# Editing a nanobody against the repressor YtrA

A tyrosine near the end of a helix marked this site on YtrA, an HTH-type transcriptional repressor from Clostridia. It met the starting nanobody in two ways, through packing and through backbone hydrogen bonds. Structures and binding effects alike were computed, not measured, and may be mistaken.

Target sequence: MIYDEWVFHDVEHIYLQLIKKIRCAIYSGQLSAGEKIPSVREMAKILHINPNTVMRAYKIVSNDKLIVSYRNGQYSVTTDEQYIAKSERILQRYFVVLTSIICLH

Starting nanobody: EVQLVESGGGLVEAGGSLRLSCVASGLTSVILSMAWFRQVPGQEREFVSHIRVIKDKTYYADSVKGRFTISRDNAKNAMYLQMNELKPDDTAVYYCAAGLFGGGLLTEPEDYVFWGQGTQVTVSS

This is the structural model for those sequences.
Amino acid sequence: MIYDEWVFHDVEHIYLQLIKKIRCAIYSGQLSAGEKIPSVREMAKILHINPNTVMRAYKIVSNDKLIVSYRNGQYSVTTDEQYIAKSERILQRYFVVLTSIICLH
Amino acid sequence: EVQLVESGGGLVEAGGSLRLSCVASGLTSVILSMAWFRQVPGQEREFVSHIRVIKDKTYYADSVKGRFTISRDNAKNAMYLQMNELKPDDTAVYYCAAGLFGGGLLTEPEDYVFWGQGTQVTVSS
């Protein structure tokens, strides 16, 4: 699983780092549109971090419409591939940290 | 800072095959998607196919699905388009394109940053 390779440093809040990792995985294609992602509890276990930290990160990414929550506590990447492409084009136009965003890892 | 060079175009009879190549050079580590577009004079560029660097996931326009196969050789920084069962309607200038992302639908020219010079494919009846 790609999540086993995710490491966190102490220079930035963990929930911000998690948001960036999720976004990068989506925009790079590591996570495909519609692909299931771990629940808050499952992700917290995988990453060895507080579930509240995961919940905070998931809420922010979900508010940005990049992931979708389901009634059973499951999450997935949005199926809206056009929305993902639009978000990618916006990042591309600004150039501001393209290598940072794409090549974070 | 990334350069793309196409090759392999030419004249072929209907029903024939061609293989296009696109070689990338420069800062190729930024590339997360590569694509083929084609253009007939006086028309907009038409999406043909793309390949995503992560997982080598491919996607095809309906008009070429089943006849064309896109592939990639990471060691050579190269992308290929095998074109079989060619039709006169496939006649166009074919462009190689490369992009910085691999997540979205990636079927629009605006999704791609780097472009090659184009190679002419002509299919005679």

Numbering runs sequentially along each chain, without an antibody scheme. The tyrosine, target Y27, lay against F101 of the nanobody's CDR3 and hydrogen-bonded with the adjoining G102 and G103. Later CDR3 residues followed the target's helical stretch from E81 to Q92, CDR1 touched S28, and CDR2 reached G29, Q30 and E81. Each variant was made from, and compared with, the parent sequence, meaning the best design up to that point.

1. According to the model, G103L/Y112H in CDR3 likely diminished binding greatly. The backbone of G103 had hydrogen-bonded with target Y27 and E88, whereas Y112 only grazed target Q92. The variant could not be placed reliably. Leucine may have crowded a turn that needed glycine's small size, although the effect of the histidine was not separated.

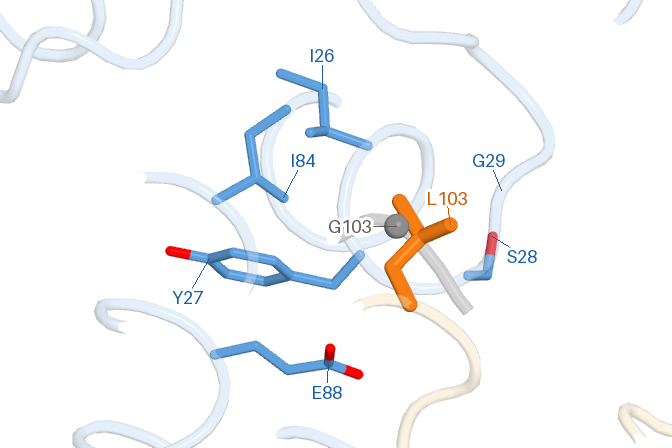
G103L beside target Y27 and E88, with the old side chain gray, the new one orange and target residues blue. Throughout, dashed lines are the polar contacts of just the one model drawn; some don't hold up in repeat predictions, and the text doesn't count them.

2. The V30S/L100I/D111N variant was predicted to bind more strongly than the parent sequence, and all three edits were kept. In CDR3, D111 had formed a salt bridge with target R89; the neutral N111 rested against that arginine and hydrogen-bonded to the backbone of target A85. Binder positions 30, in CDR1, and 100, in CDR3, lost faint contacts with target I102, and I100 brushed target Q92 instead. Elsewhere, binder K55 gained a hydrogen bond to target S32, and binder L106 settled on target A85. Asparagine can donate a hydrogen bond where aspartate cannot, which may have contributed.

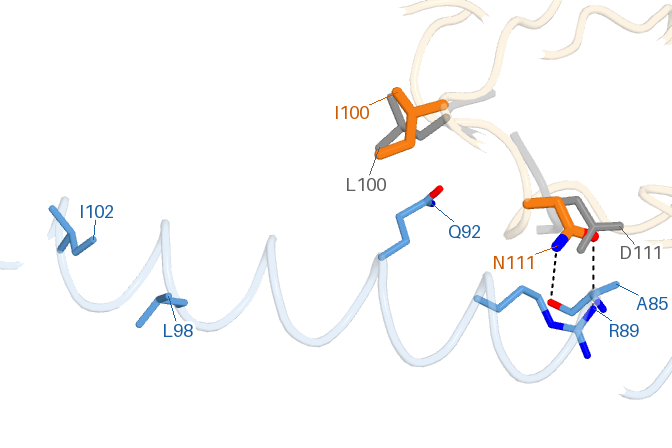
D111N and L100I with target A85, R89, Q92 and I102.

3. With G104D/L106D in CDR3, predicted affinity fell far below that of the parent sequence. G104 had made a backbone hydrogen bond to target E88, and L106 had covered target A85. No dependable binding geometry emerged. Two new carboxylates near the target's acidic E81 and E88 plausibly caused repulsion, on top of the loss of a flexible glycine.

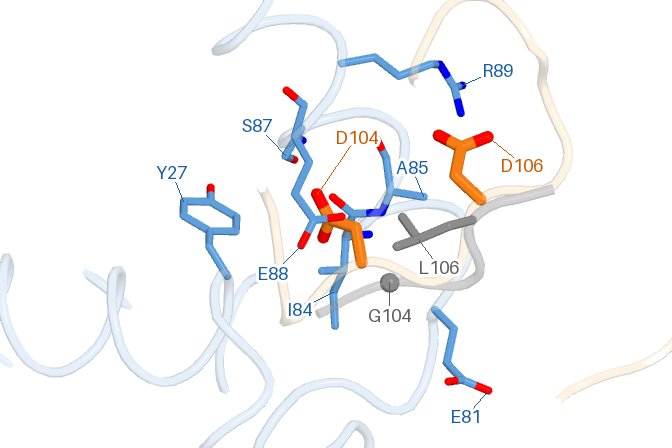
G104D/L106D laid onto the earlier design's pose, near target E81, A85 and E88.

4. For I54M/F101Y, the computed result was a large loss in binding. I54 in CDR2 had lain against target S28 and Q30, while F101 sat among target Y27, E88, L91 and Q92. The model found no convincing arrangement for the variant. Tyrosine adds a hydroxyl that is costly to bury without a partner, but the longer methionine could also have interfered.

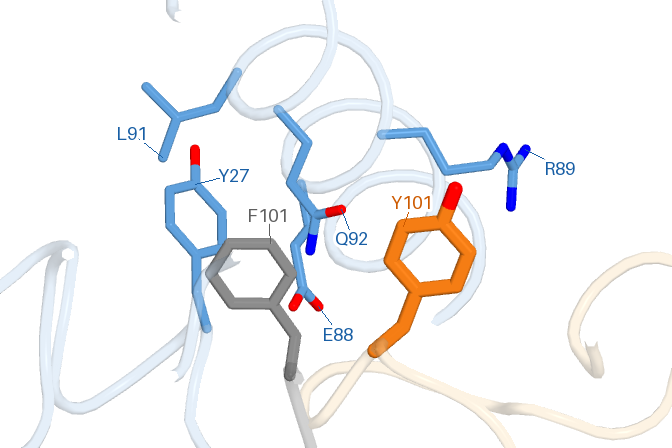
F101Y among target Y27, E88, L91 and Q92.

5. The model indicated that V53I/I54V in CDR2 likely enhanced binding, and the pair was carried forward. Position 53 had no lasting target contact with either side chain. At position 54, the shorter valine touched target G29 and Q30, where isoleucine had touched S28 and Q30. The smaller residue may have fitted this target loop better, or I53 may have helped indirectly by shaping CDR2.

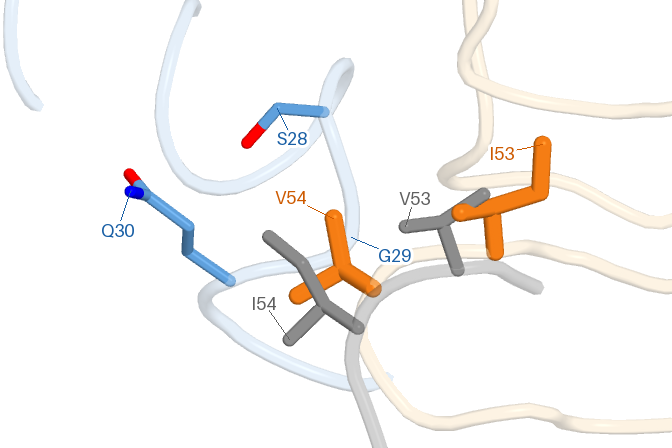
V53I/I54V beside target S28, G29 and Q30.

6. The V54I/F101L variant was expected to bind far less strongly than the parent sequence. V54 had rested on target G29 and Q30, and F101 on the patch around target Y27, but the new contacts were too uncertain to read. Leucine is hydrophobic yet lacks phenylalanine's broad, flat face, so it may have filled that patch poorly. The variant also reversed half of the preceding pair of edits.

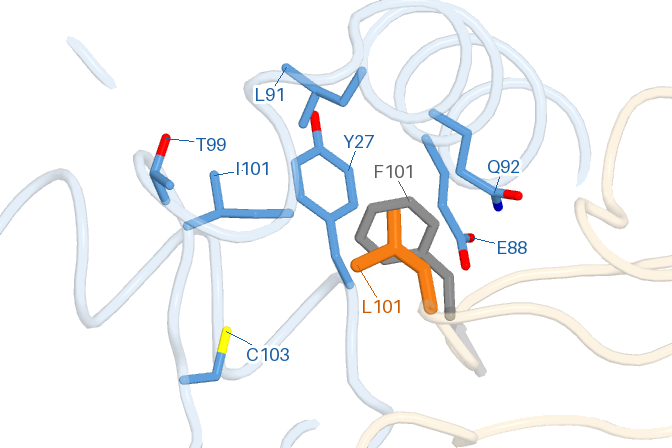
F101L with target Y27, E88, L91 and Q92.

7. With L32P/V54I on the binder, modelled affinity decreased sharply. L32 in CDR1 had leaned on target S28, next to the target loop touched by V54. The variant had no trustworthy placement. Proline restricts the backbone and removes an amide hydrogen, which could have distorted CDR1, while isoleucine again added bulk at position 54.

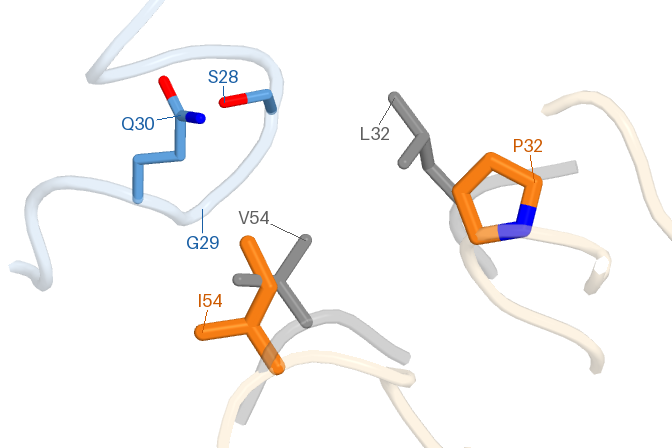
L32P/V54I laid onto the earlier design's pose, beside target S28, G29 and Q30.

8. For L106G/E110D in CDR3, the prediction was a gain in binding, and this variant became the parent sequence. G106 only skimmed target A85, where leucine had packed, and D110 kept the backbone hydrogen bond to target Q92 that E110 had made. These contacts did not explain the gain. Glycine's flexibility or the shorter acid may have let the loop settle more comfortably.

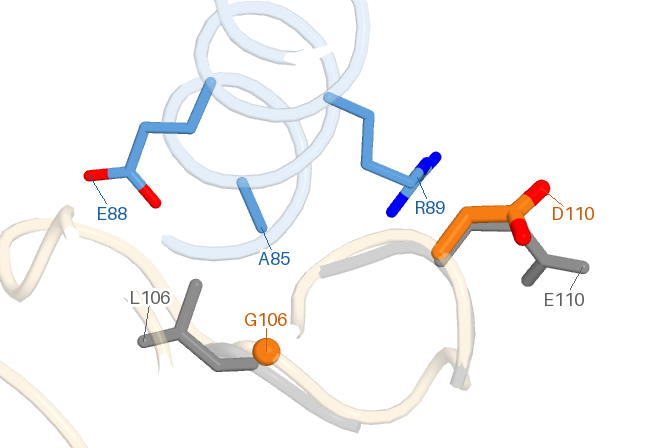
L106G/E110D near target A85, E88 and R89.

9. By the model's account, F101Y/V113T in CDR3 likely weakened binding severely. Both original residues had pressed against target Q92, with F101 also meeting target Y27, E88 and L91. Each edit introduced a hydroxyl into a nonpolar side chain, and no reliable complex resulted. A second loss involving Y101 suggested that its hydroxyl was unwelcome, although neither variant tested it alone.

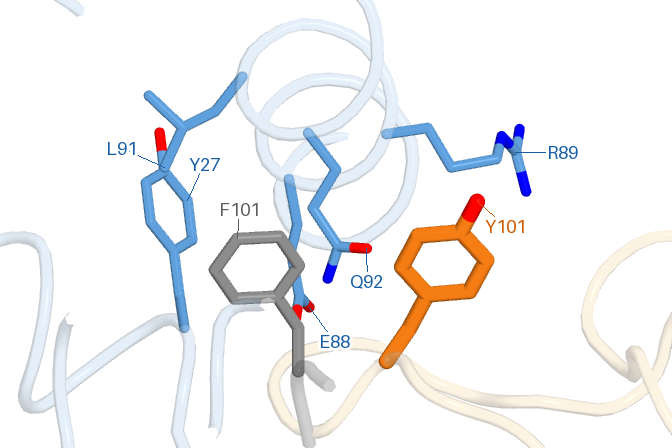
F101Y beside target Y27, E88, L91 and Q92.

10. The L32Q/E108F variant was computed to bind much less strongly than the parent sequence. Q32 in CDR1 still touched target S28, and F108 in CDR3 lay against target R89 as the glutamate had. The contacts therefore left the loss unexplained. Removing a negative charge near the arginine, or making position 32 polar, might have carried a cost even with the same neighbors.

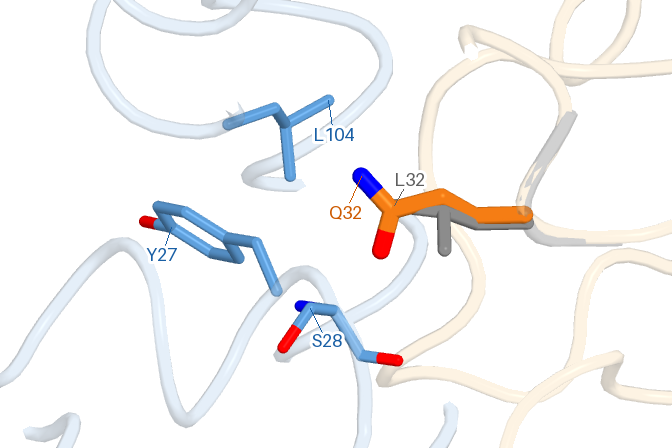
L32Q with target Y27, S28 and L104.

11. With D110E/N111D, which restored two starting CDR3 residues, predicted affinity decreased. E110 kept the backbone hydrogen bond to target Q92 and added packing against target R89, while binder L32 gained a contact with target L104. D111 formed a salt bridge with R89 but gave up asparagine's packing there and its hydrogen bonds to R89 and the target A85 backbone. Together with variant 2, this suggested that a well-placed amide was worth more here than a charge pair.

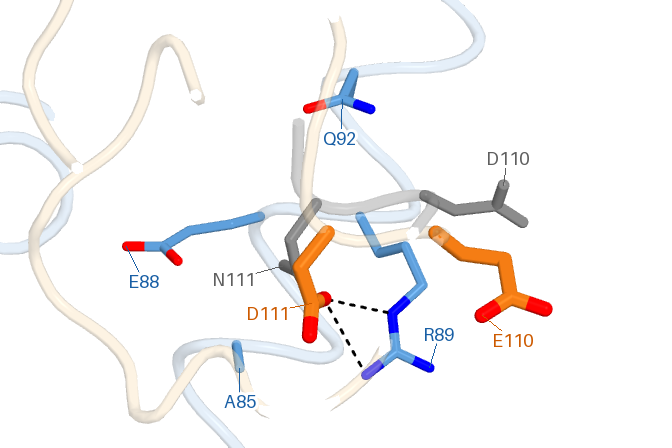
D110E/N111D with target A85, R89 and Q92.

12. For K55L/G102L, the modelled outcome was a heavy loss in binding. K55 in CDR2 had hydrogen-bonded to target S32 and the Q30 backbone and formed a salt bridge with target E35, none of which a leucine side chain can do. G102 had paired its backbone with that of target Y27, a close approach that added bulk could obstruct. Either edit might explain why the variant found no settled position.

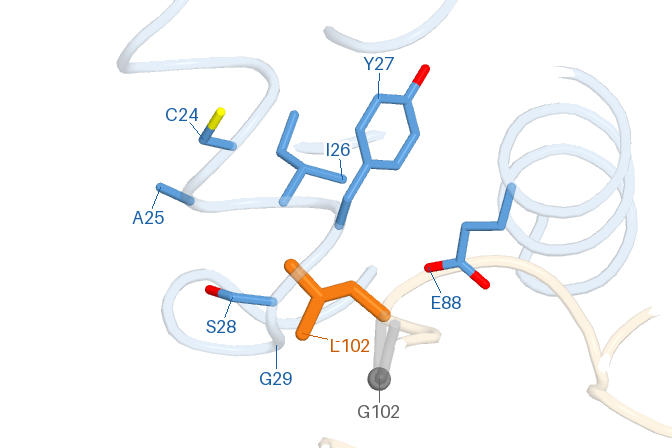
G102L laid onto the earlier design's pose, near target Y27, S28 and E88.

13. From what the model showed, L32Q/G102H likely diminished binding greatly. Binder L32 and G102 had met the adjacent target residues S28 and Y27, respectively, and the variant could not be positioned with confidence. Because Q32 had still allowed a defined complex in variant 10, the histidine ring was the likelier cause of the lost placement, though both edits may have cost predicted affinity.

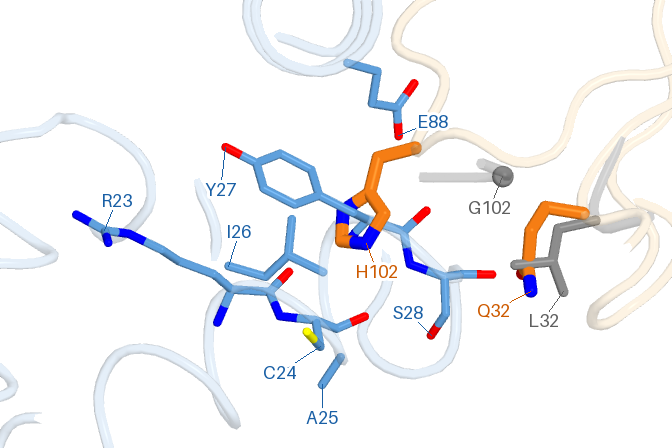
L32Q/G102H laid onto the earlier design's pose, beside target Y27 and S28.

14. The L32Q/R52E variant was predicted to bind far more weakly than the parent sequence. R52 in CDR2 had formed a salt bridge with target E81, and L32 had contacted target S28. No credible bound arrangement remained. Reversing the charge at position 52 would set one acid against another, a plausible penalty alongside any from the polar Q32.

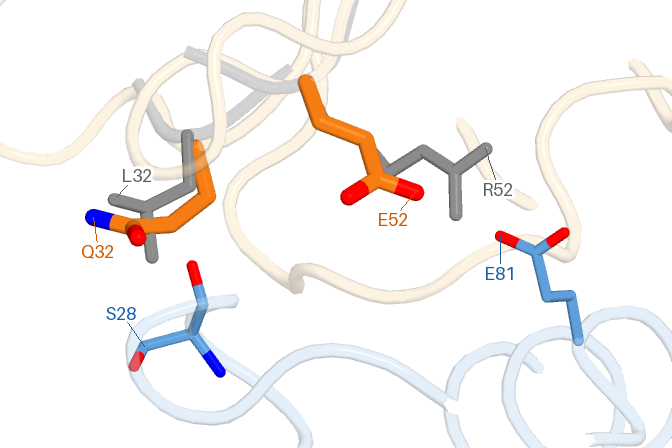
L32Q/R52E laid onto the earlier design's pose, with target S28 and E81.

15. With L32P/K57L/D110Q, one edit in each CDR, computed affinity dropped steeply. L57 lost the salt bridge that lysine had made with target E81, and P32 shifted from target S28 to target L104. Q110 preserved the backbone hydrogen bond to target Q92. Binder V54 also lost its contact with target Q30, as did binder E108 with target R89, suggesting a disturbance that spread beyond the edited positions.

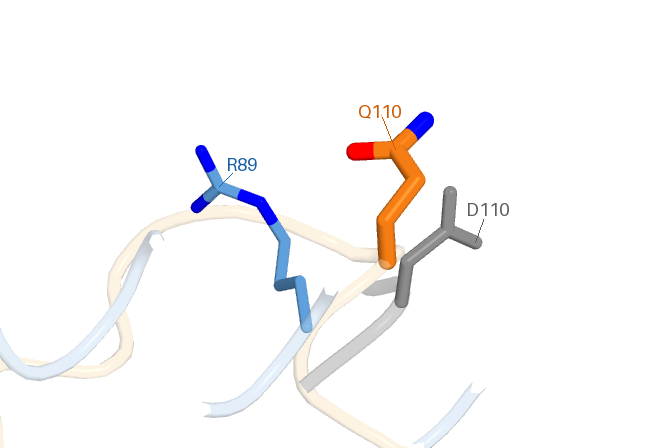
D110Q beside target R89.

16. For K57R/G102F/G106L, the predicted result was a large loss relative to the parent sequence. K57 had paired with target E81, G102 had bonded to the backbone of target Y27, and G106 had grazed target A85. The variant's contacts could not be established. Arginine kept the positive charge and earlier parent sequences had accommodated L106, so suspicion fell mainly on the bulky ring at position 102.

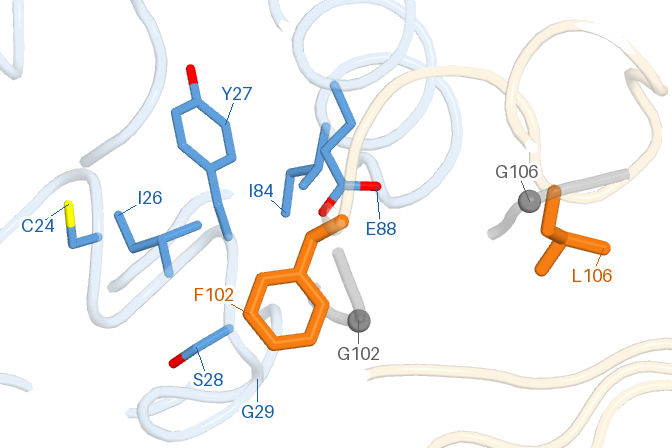
G102F and G106L laid onto the earlier design's pose, near target Y27, I84 and E88.

17. The model suggested that R52Y/V54I in CDR2 reduced binding by a wide margin. Tyrosine could not replace the salt bridge from R52 to target E81, and isoleucine enlarged the side chain facing target G29 and Q30. No clear binding mode was found. Every variant containing V54I fared badly, but each also altered another contact residue, so its own share remained uncertain.

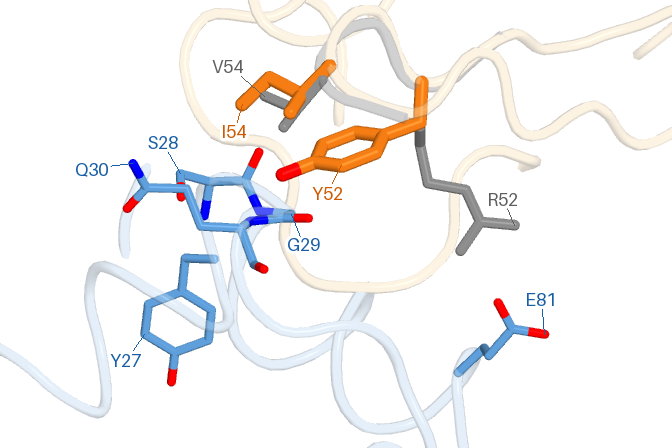
R52Y/V54I laid onto the earlier design's pose, with target G29, Q30 and E81.

18. The K57R/F101W variant was expected to bind less strongly than the parent sequence. R57 retained the salt bridge with target E81. W101 still lay against target Y27, E88 and L91, but exchanged target Q92 for target C103. Unlike the variants with tyrosine or leucine at 101, this one kept a defined interface, so the patch seemed to accept a larger ring, perhaps with a poorer fit.

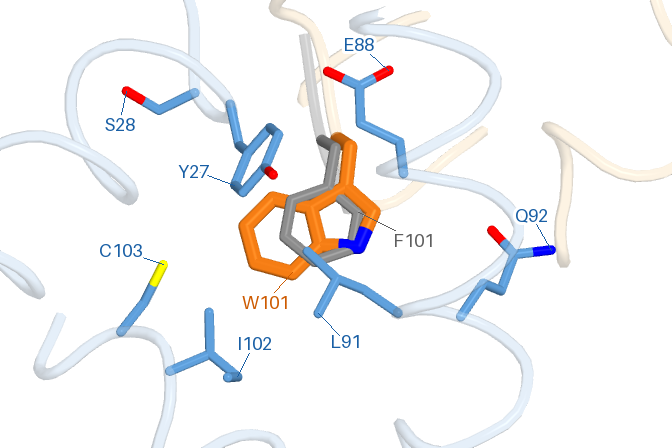
F101W among target Y27, E88, L91, Q92 and C103.

The best design overall was variant 8, which carried V30S/V53I/I54V/L100I/L106G/E110D/D111N relative to the start. It was predicted to bind far better than the starting nanobody, and its interface was modelled with confidence.

Final nanobody: EVQLVESGGGLVEAGGSLRLSCVASGLTSSILSMAWFRQVPGQEREFVSHIRIVKDKTYYADSVKGRFTISRDNAKNAMYLQMNELKPDDTAVYYCAAGIFGGGLGTEPDNYVFWGQGTQVTVSS

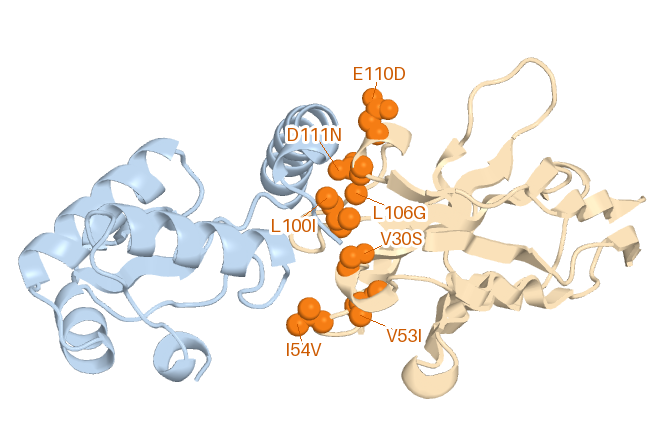
The final complex, with the target pale blue, the binder pale orange and side chains that differ from the start as orange spheres.

Against this target, the predictions favored a CDR3 with phenylalanine at 101, set among target Y27, E88, L91 and Q92, followed by glycines at 102 to 104 whose backbones could reach target Y27 and E88. Further along the binder, they favored glycine at 106, aspartate at 110 and asparagine at 111, whose amide could link target A85 and R89. In CDR2, they favored positive side chains, with R52 and K57 facing target E81 and K55 facing target E35, plus a compact valine at 54, beside I53, against target G29 and Q30. In CDR1, they favored leucine at 32 against target S28.

Because edits always came in groups, these preferences remained inferences. The predictions argued against adding bulk or charge to the glycine run, replacing F101, putting proline or glutamine at binder position 32, and removing or reversing the positive charges that met the target's glutamates.